Q: What surface of the target does this binder cover?

A: It covers a mostly helical face of the UPF0342 protein GM661_14025 from Halanaerobiaceae. One helical stretch presents lysines and aromatic rings. Another mixes polar and hydrophobic side chains, then runs into an acidic loop.

Q: Here is the target: MAVYDLSHRLAKMLKKSDEYKAYLEARKQVMTDEKTKEMLLDFKKEQYKLQAKQFSGQEIDEDDKKRLTNLQEIVNLNNVIKKYMEAEYRVTILLNDVQEILFGDLEIGLPQDEEKHPTD

And here is the starting design, a three-helix minibinder of 90 residues: DRERVVERLRRAVNELSIFALKINSADLDPEDREQILRAILRGARRLRREVREELEEVGEDERELRRILGNAELRASMIIRFAERLLREQ

Computed backbone of the complex, before any changes:
């Protein structure tokens, strides 16, 4: 059984997961109303920009925090968007768990203190 | 302390990996997408550098910490390649 065959099967099972199906359904519900869609897209764009700043090592300023907080408050009043955010969170947990299974035990690089004694 | 630094780096790499996947599928203007992908690339390179620096300071007898750091280095490198590919395809 080749690694690539199993990888394709895993990808297929991820698409069949309850988490992914629930995420796609919640996304579909958001997309059926243009006002709701625009609200979510505005929120996600700001969230992504702030996350990108943080990952790159930049500080988010107080104006960024206030804008996100205001958008989150509005989002929390919209049940369709709230359900989308909950579904996105759950599928994100699944993806993180899969990454830990795939990569968590891999040892890439030169081994240290295993069955051989390192010279340095 | 060192265990806290290593756990922070591991978590940051995990979170950045998922974020990169979300950006790949996101409905973003091309300019915003490029800006965010370049920030991801900068972040992944910074994290990989920090992981490599930490790996040099961890003792050889701390096998679990070294394994976690080696794994984080691999994953940061994969995020770099992924972001570079997405930027070329844009």
């Amino acid at each position: 059984m080749a690694v690539y065959d199993l990888s394709h099967r895993l990808a297929k099972m991820l698409k069949k997961s309850d988490e992914y199906k629930a995420y796609l359904e919640a996304r579909k519900q958001v997309m059926t109303d243009e006002k709701t869609k625009e609200m979510l897209l505005d929120f996600k764009k700001e969230q992504y920009k702030l996350q990108a700043k943080q990952f790159s090592g930049q500080e988010i300023d107080e104006d960024d925090k206030k804008r996100l907080t205001n958008l989150q408050e509005i989002v929390n009043l919209n049940n369709v968007i709230k359900k989308y955010m909950e579904a996105e969170y759950r599928v994100t947990i699944l993806l993180n768990d899969v990454q830990e299974i795939l990569f968590g035990d891999l040892e890439i690089g030169l081994p240290q203190d295993e069955e051989k004694h390192p010279t340095d | 302390d060192r265990e806290r630094v290593v756990e922070r780096l591991r978590r940051a790499v995990n979170e950045l990996s998922i974020f990169a996947l979300k950006i790949n599928s996101a409905d973003l203007d091309p300019e915003d997408r490029e800006q965010i992908l370049r920030a991801i690339l900068r972040g992944a390179r910074r994290l990989r550098r920090e992981v490599r620096e930490e790996l040099e300071e961890v003792g050889e007898d701390e096998r679990e910490l070294r394994r976690i750091l080696g794994n984080a280095e691999l994953r940061a490198s994969m995020i770099i390649r992924f972001a570079e590919r997405l930027l070329r395809e844009q």

How is each mutant of the binder judged?

A: It is compared with the parent sequence, meaning the best design so far. All structures and binding outcomes here are computational estimates, with no measurement behind them.

Q: What happens with L16T and D32Y together?

A: The pair is predicted to diminish binding sharply. In helix 1, threonine gives up most of L16's contact with target F55. In helix 2, tyrosine rests against target K45 and K49 and hydrogen-bonds to the K45 backbone, but cannot keep D32's salt bridge to K49. Either loss could be responsible.

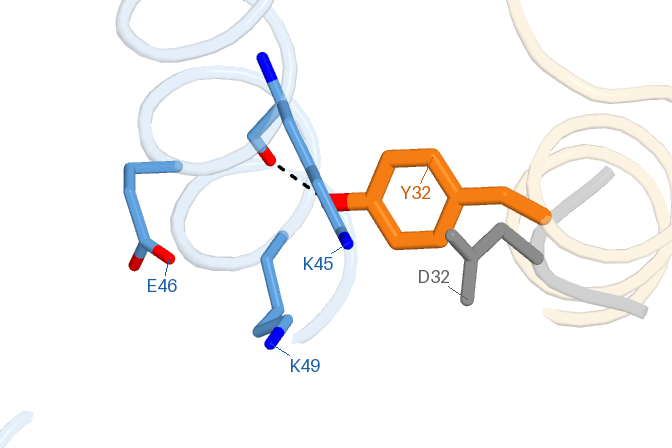
Binder D32Y beside target K45, E46 and K49, with the old side chain gray, the new one orange and target residues blue. Each close-up shows one of several predicted models, with close polar atoms joined by dashes; the discussion ignores those that don't recur across predictions.

Q: And K22S, in helix 1?

A: This mutation alone is predicted to diminish binding greatly. Lysine lies against target E88 and T92 and hydrogen-bonds to T92, whereas serine touches target Y48 instead. A long, positive side chain probably suits this polar, acidic patch.

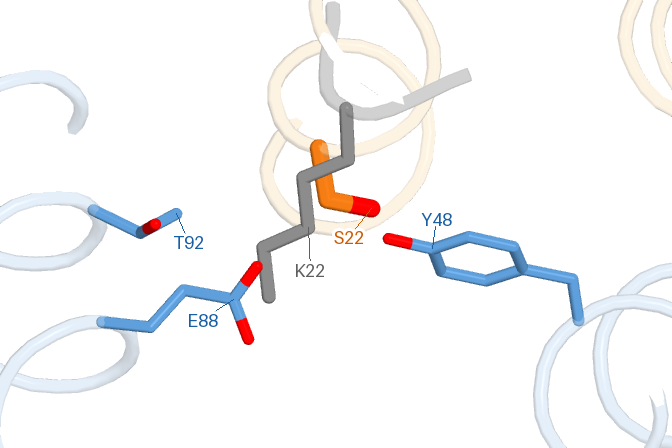
Binder K22S with target Y48, E88 and T92.

Q: What does A39G do?

A: It is predicted to boost binding, and it joins the parent sequence. Alanine in helix 2 sits against target A52, while glycine only grazes A52 and S56. Binder D32 and I36 gain packing against target K49, and binder K22 forms a salt bridge with target E88. Removing the methyl group may let the helices settle more snugly.

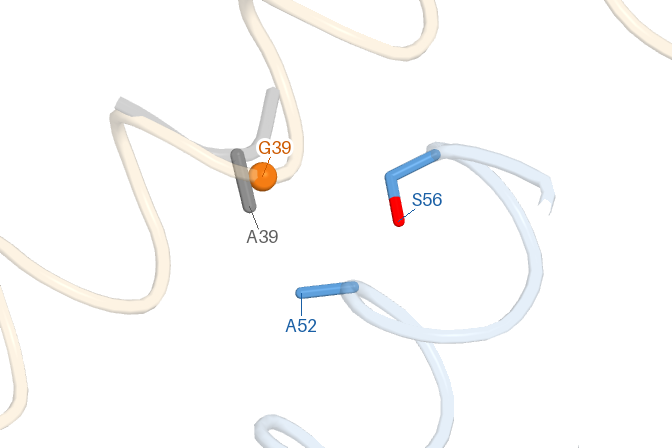
Binder A39G with target A52 and S56.

Q: How about L28V with R63L?

A: Together they are predicted to diminish binding. The binder's loop residue L28 spans target K45 and Y48, but the shorter valine reaches only K45. Position 63 has little target contact either way, so the lost Y48 packing is a plausible cause, though it is not isolated.

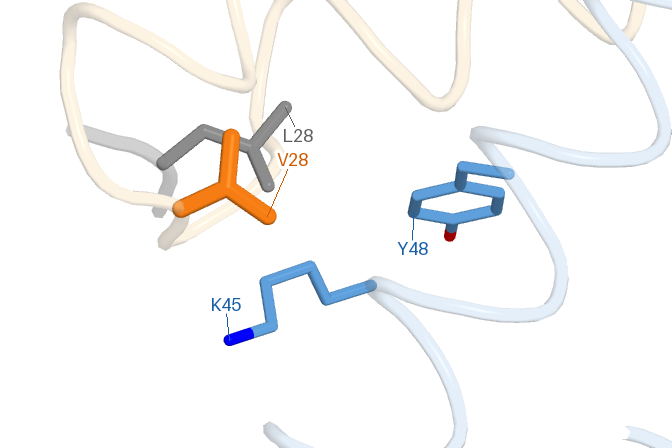
Binder L28V with target K45 and Y48.

Q: What about combining L21Q, K22H, D32E and D61R?

A: That combination is predicted to diminish binding substantially. Histidine keeps the hydrogen bond to target T92 but loses the salt bridge to E88, while glutamate pairs with both target K45 and K49. Binder Q21 only brushes the target, and R61 has no lasting contact. The extra salt bridge apparently cannot offset the other changes.

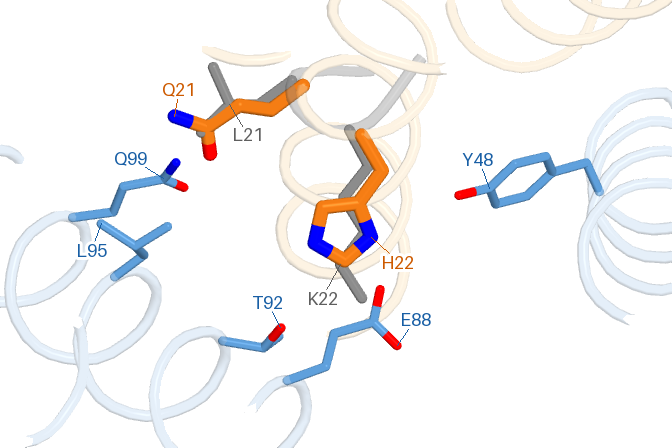
Binder K22H and L21Q with target Y48, E88, T92, L95 and Q99.

Q: And R46K, in helix 2?

A: Predicted binding is essentially unchanged, so the parent sequence keeps arginine. Lysine still rests against target G57 but lacks the hydrogen bond to the backbone of target F55, suggesting that this bond is dispensable.

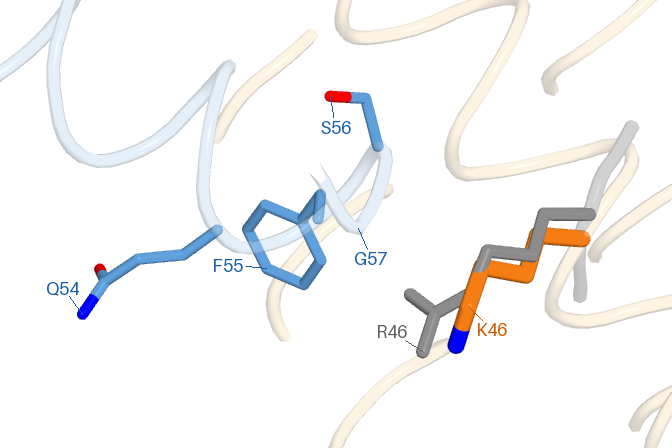
Binder R46K with target Q54, F55, S56 and G57.

Q: What comes of R10G plus I18S?

A: These helix 1 mutations are predicted to diminish binding. Glycine removes a salt bridge to target E100, which also loses its links to binder N14 and R75. Serine trades packing against target L95 and Q99 for a hydrogen bond to N96. Both the charged and the hydrophobic losses may contribute.

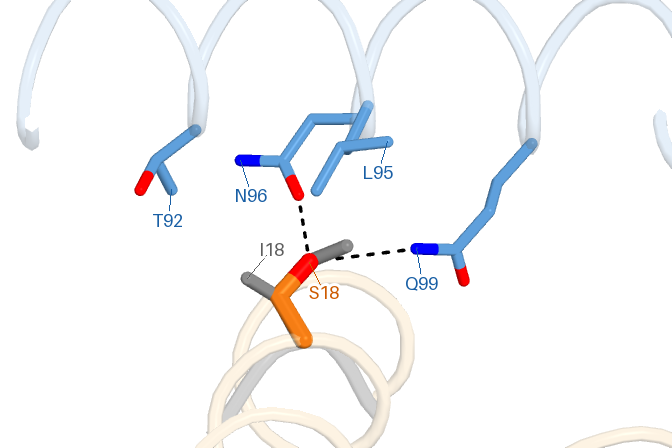
Binder I18S with target T92, L95, N96 and Q99.

Q: How does R46Y fare?

A: Tyrosine here is predicted to diminish binding. It only skims target F55, losing both the backbone hydrogen bond and the contact with target G57. Since lysine is tolerated, a flexible, positive side chain that reaches G57 seems to fit better than a ring.

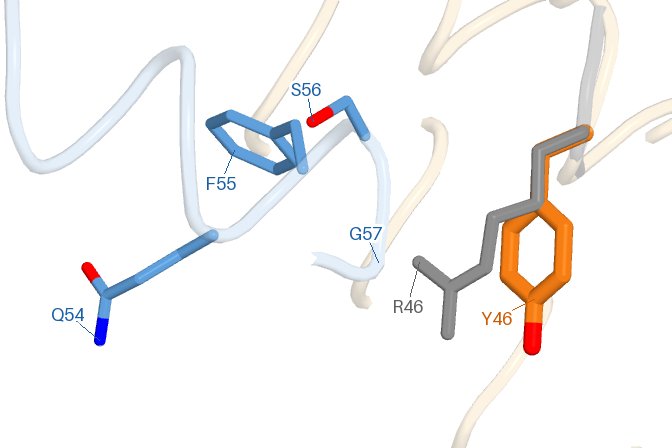
Binder R46Y with target Q54, F55, S56 and G57.

Q: And K22N?

A: It is predicted to diminish binding. Like serine, asparagine lies against target Y48, giving up lysine's links to target E88 and T92. Polarity alone seems insufficient without lysine's reach and charge.

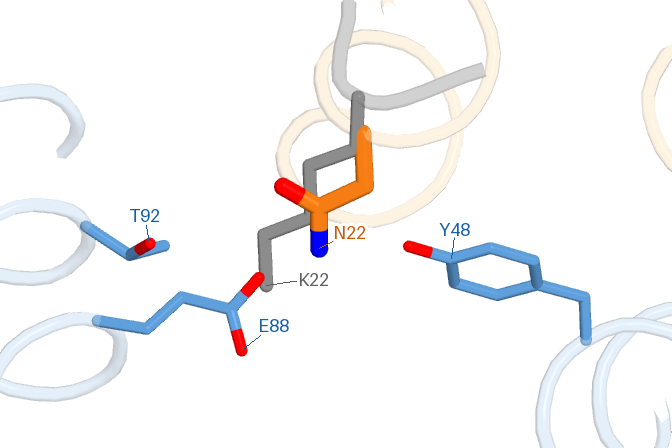
Binder K22N with target Y48, E88 and T92.

Q: What about R75M and F82L, in helix 3?

A: This mutant is predicted to boost binding, and both mutations carry forward. Arginine's hydrogen bond to target Q99, salt bridge to E100 and contact with F103 give way to methionine packing against Q99. Position 82 stays off the interface. These contacts do not readily explain the gain, and neither mutation can be credited alone.

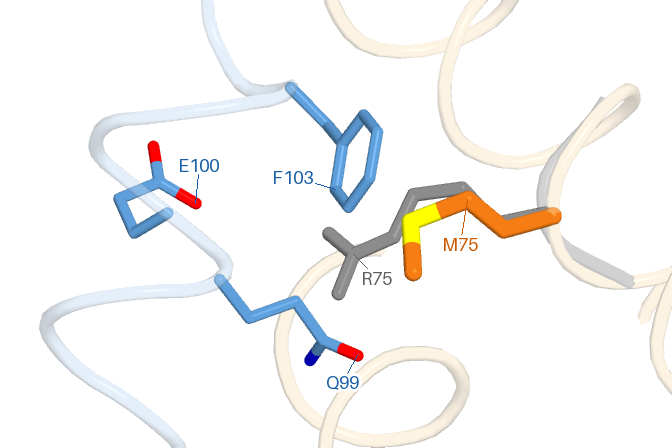
Binder R75M with target Q99, E100 and F103.

Q: What happens with K22N, Q35N, R46K and N71W?

A: The set is predicted to diminish binding severely. The binder cannot be placed reliably, so its new contacts are unknown. K22N is already unfavorable alone, and bulky tryptophan replaces an asparagine that hydrogen-bonds to the backbone of target F103, but the cause remains uncertain.

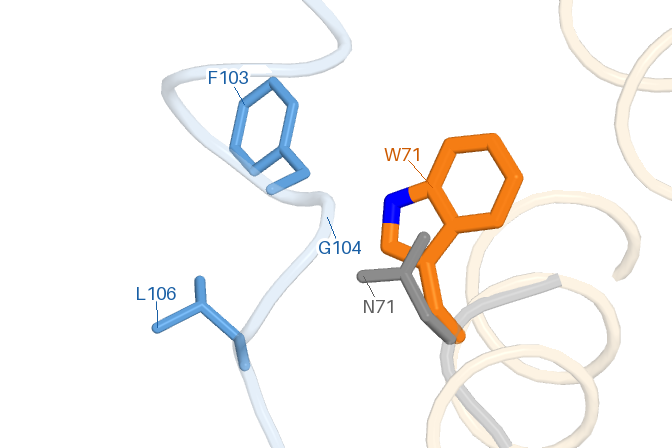
Binder N71W, overlaid on the parent sequence's pose, with target F103, G104 and L106.

Q: And the charge reversal R67E?

A: The reversal is predicted to diminish binding. Arginine in helix 3 hydrogen-bonds to the backbone of target G104 and forms a salt bridge with D105. Glutamate loses both and puts a negative charge beside target D105 and E107, where it is probably repelled.

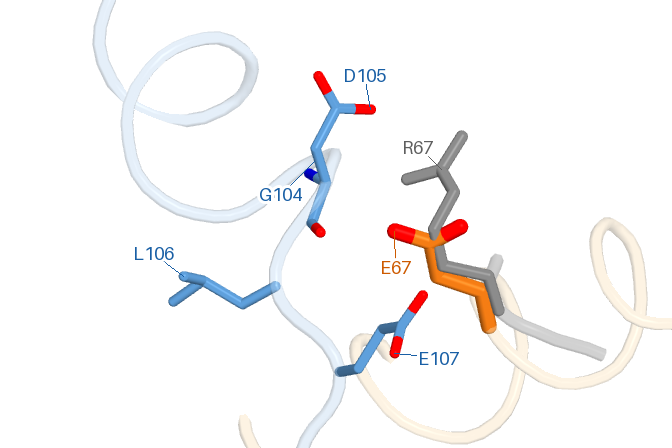
Binder R67E with target G104, D105, L106 and E107.

Q: How do A26S, D27S, R46Q and M75V do together?

A: They are predicted to diminish binding. The loop serines lose faint contacts with target Y48 and L41, glutamine no longer touches target G57, and valine scarcely reaches target Q99. Several small losses may add up.

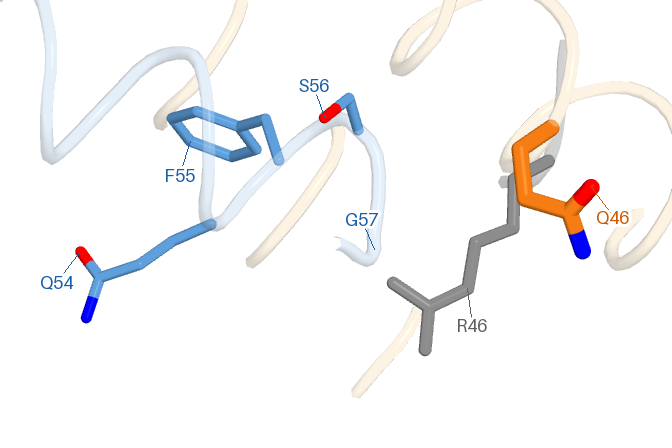
Binder R46Q with target Q54, F55, S56 and G57.

Q: What does A44G do?

A: It leaves predicted binding about the same and is not kept. Neither side chain at this helix 2 position has steady contact with the target, unlike the alanine replaced in A39G.

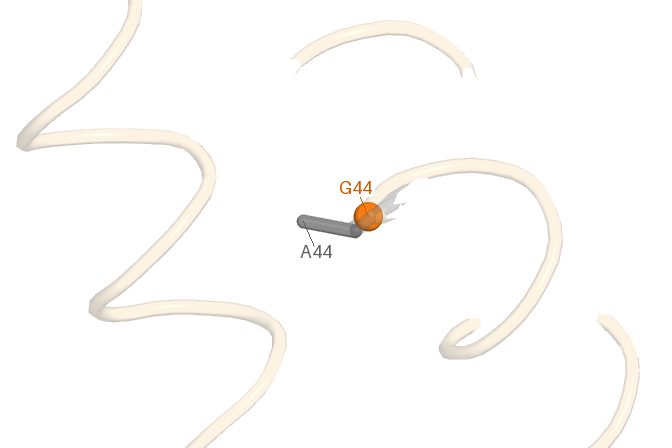
Binder A44G, with no target residue near enough to be drawn.

Q: And E3R with E15A?

A: Predicted binding holds level, and the parent sequence stands. Position 3 does not engage the target, and alanine touches target F55 just as E15 does. That contact apparently needs no acidic group.

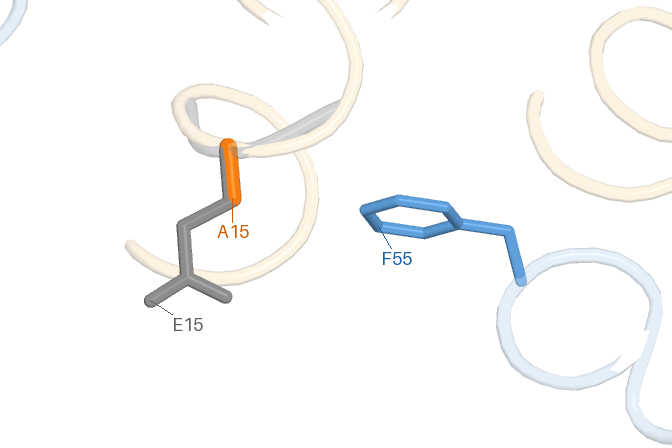
Binder E15A with target F55.

Q: What about I18V, F19M, L28W and R67A?

A: This mutant is predicted to diminish binding strongly. Valine touches target T92 instead of L95, methionine loses the ring's contact with target A52, and tryptophan adds target K44. Alanine gives up all of R67's contacts with the acidic loop. The whole binder also shifts, making the effects hard to separate.

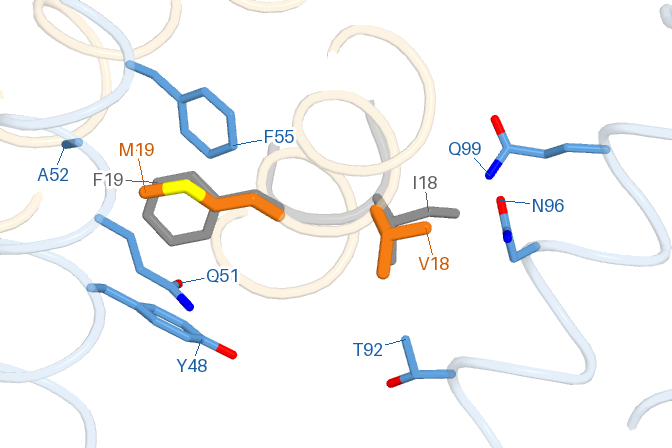
Binder F19M and I18V with target Y48, Q51, A52, F55, T92, N96 and Q99.

Q: How does E60R fare?

A: No appreciable change in binding is predicted, so the parent sequence stays. In this binder loop, glutamate grazes target Q112, whereas arginine forms a salt bridge with target D113. An ion pair at the rim may add little because water competes for both charges.

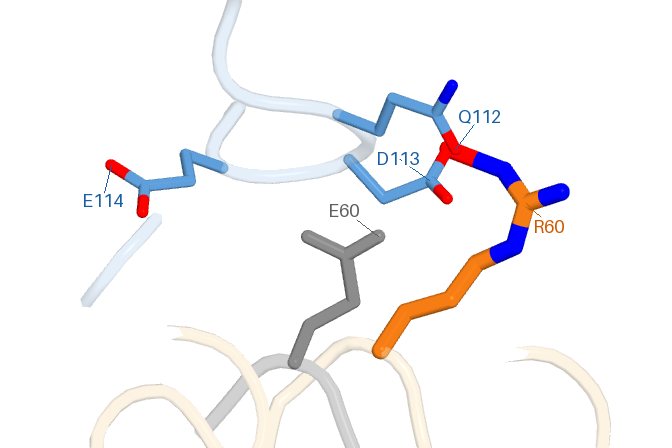
Binder E60R with target Q112, D113 and E114.

Q: And E60R together with D27E, N71V and L74V?

A: These are predicted to boost binding, and all four enter the parent sequence. Binder V71 exchanges asparagine's contacts with target F103 for hydrophobic packing against L106, while V74 keeps touching target I108. The longer E27 settles against target L41, and R60 only brushes the target. Binder R67 loses its salt bridge to target D105 but gains a hydrogen bond to the L106 backbone. A closer fit along that loop may help, though no single mutation can be credited.

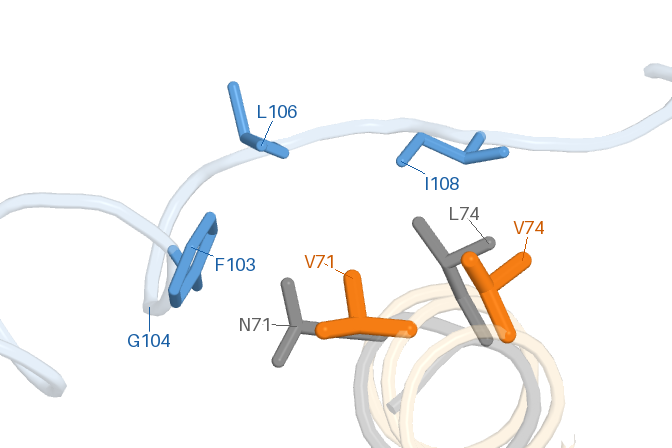
Binder N71V and L74V with target F103, G104, L106 and I108.

Q: What do Q35E and E84R do?

A: They leave predicted binding much as it is and are not adopted. Glutamate keeps Q35's contact with target K49 and adds a salt bridge, while position 84 stays clear of the target. Binder D32 already pairs with that lysine, so another partner may offer little.

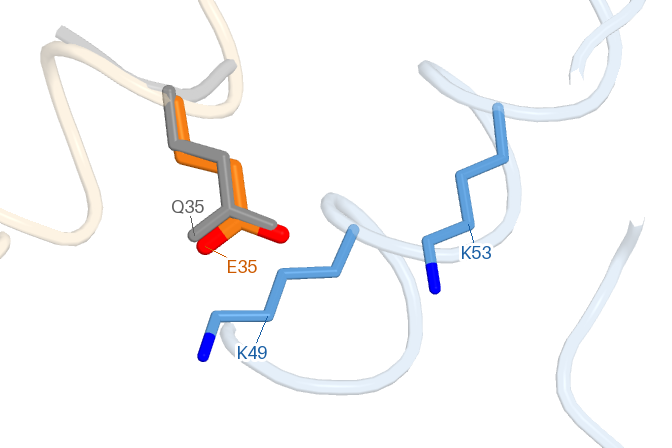
Binder Q35E with target K49 and K53.

Q: Which design is best overall?

A: The one carrying D27E, A39G, E60R, N71V, L74V, R75M and F82L. Together these are predicted to boost binding greatly over the start, with a confidently modelled interface.

Its sequence is: DRERVVERLRRAVNELSIFALKINSAELDPEDREQILRGILRGARRLRREVREELEEVGRDERELRRILGVAEVMASMIIRLAERLLREQ

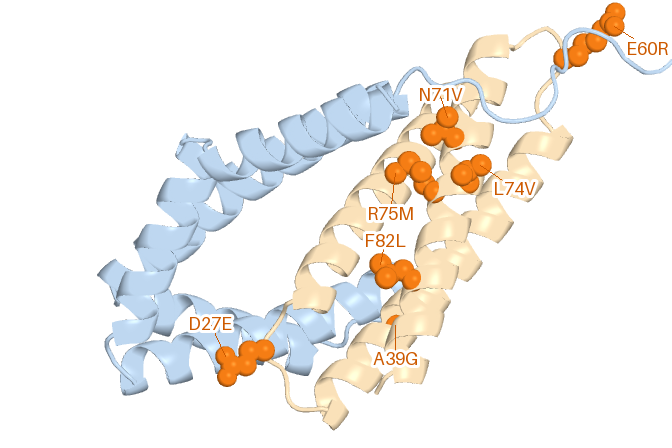
The final complex, with the target pale blue, the binder pale orange and side chains that differ from the start as orange spheres.

Q: So what does this target want from a binder?

A: The predictions favor hydrophobic cover for target Y48 and F55, supplied by binder L16, F19, I23 and I36, with binder I18 against target L95 and binder L28 against target K45. Facing target A52, they prefer glycine to alanine at binder position 39.

Among the binder's charged residues, single mutants support lysine at 22 to reach target T92 near E88, arginine or lysine at 46 beside target G57, and arginine at 67 along the acidic loop. Binder R10 and D32 pair with target E100 and K49, though their value is inferred from combined mutations. The same caution applies to binder E27 against target L41, and to the nonpolar V71, V74 and M75 against target L106, I108, Q99 and F103.

The predictions argue against shortening binder K22, placing tyrosine at 46 or putting a negative charge at 67. They also show little reward for simply adding salt bridges at the edge of the interface.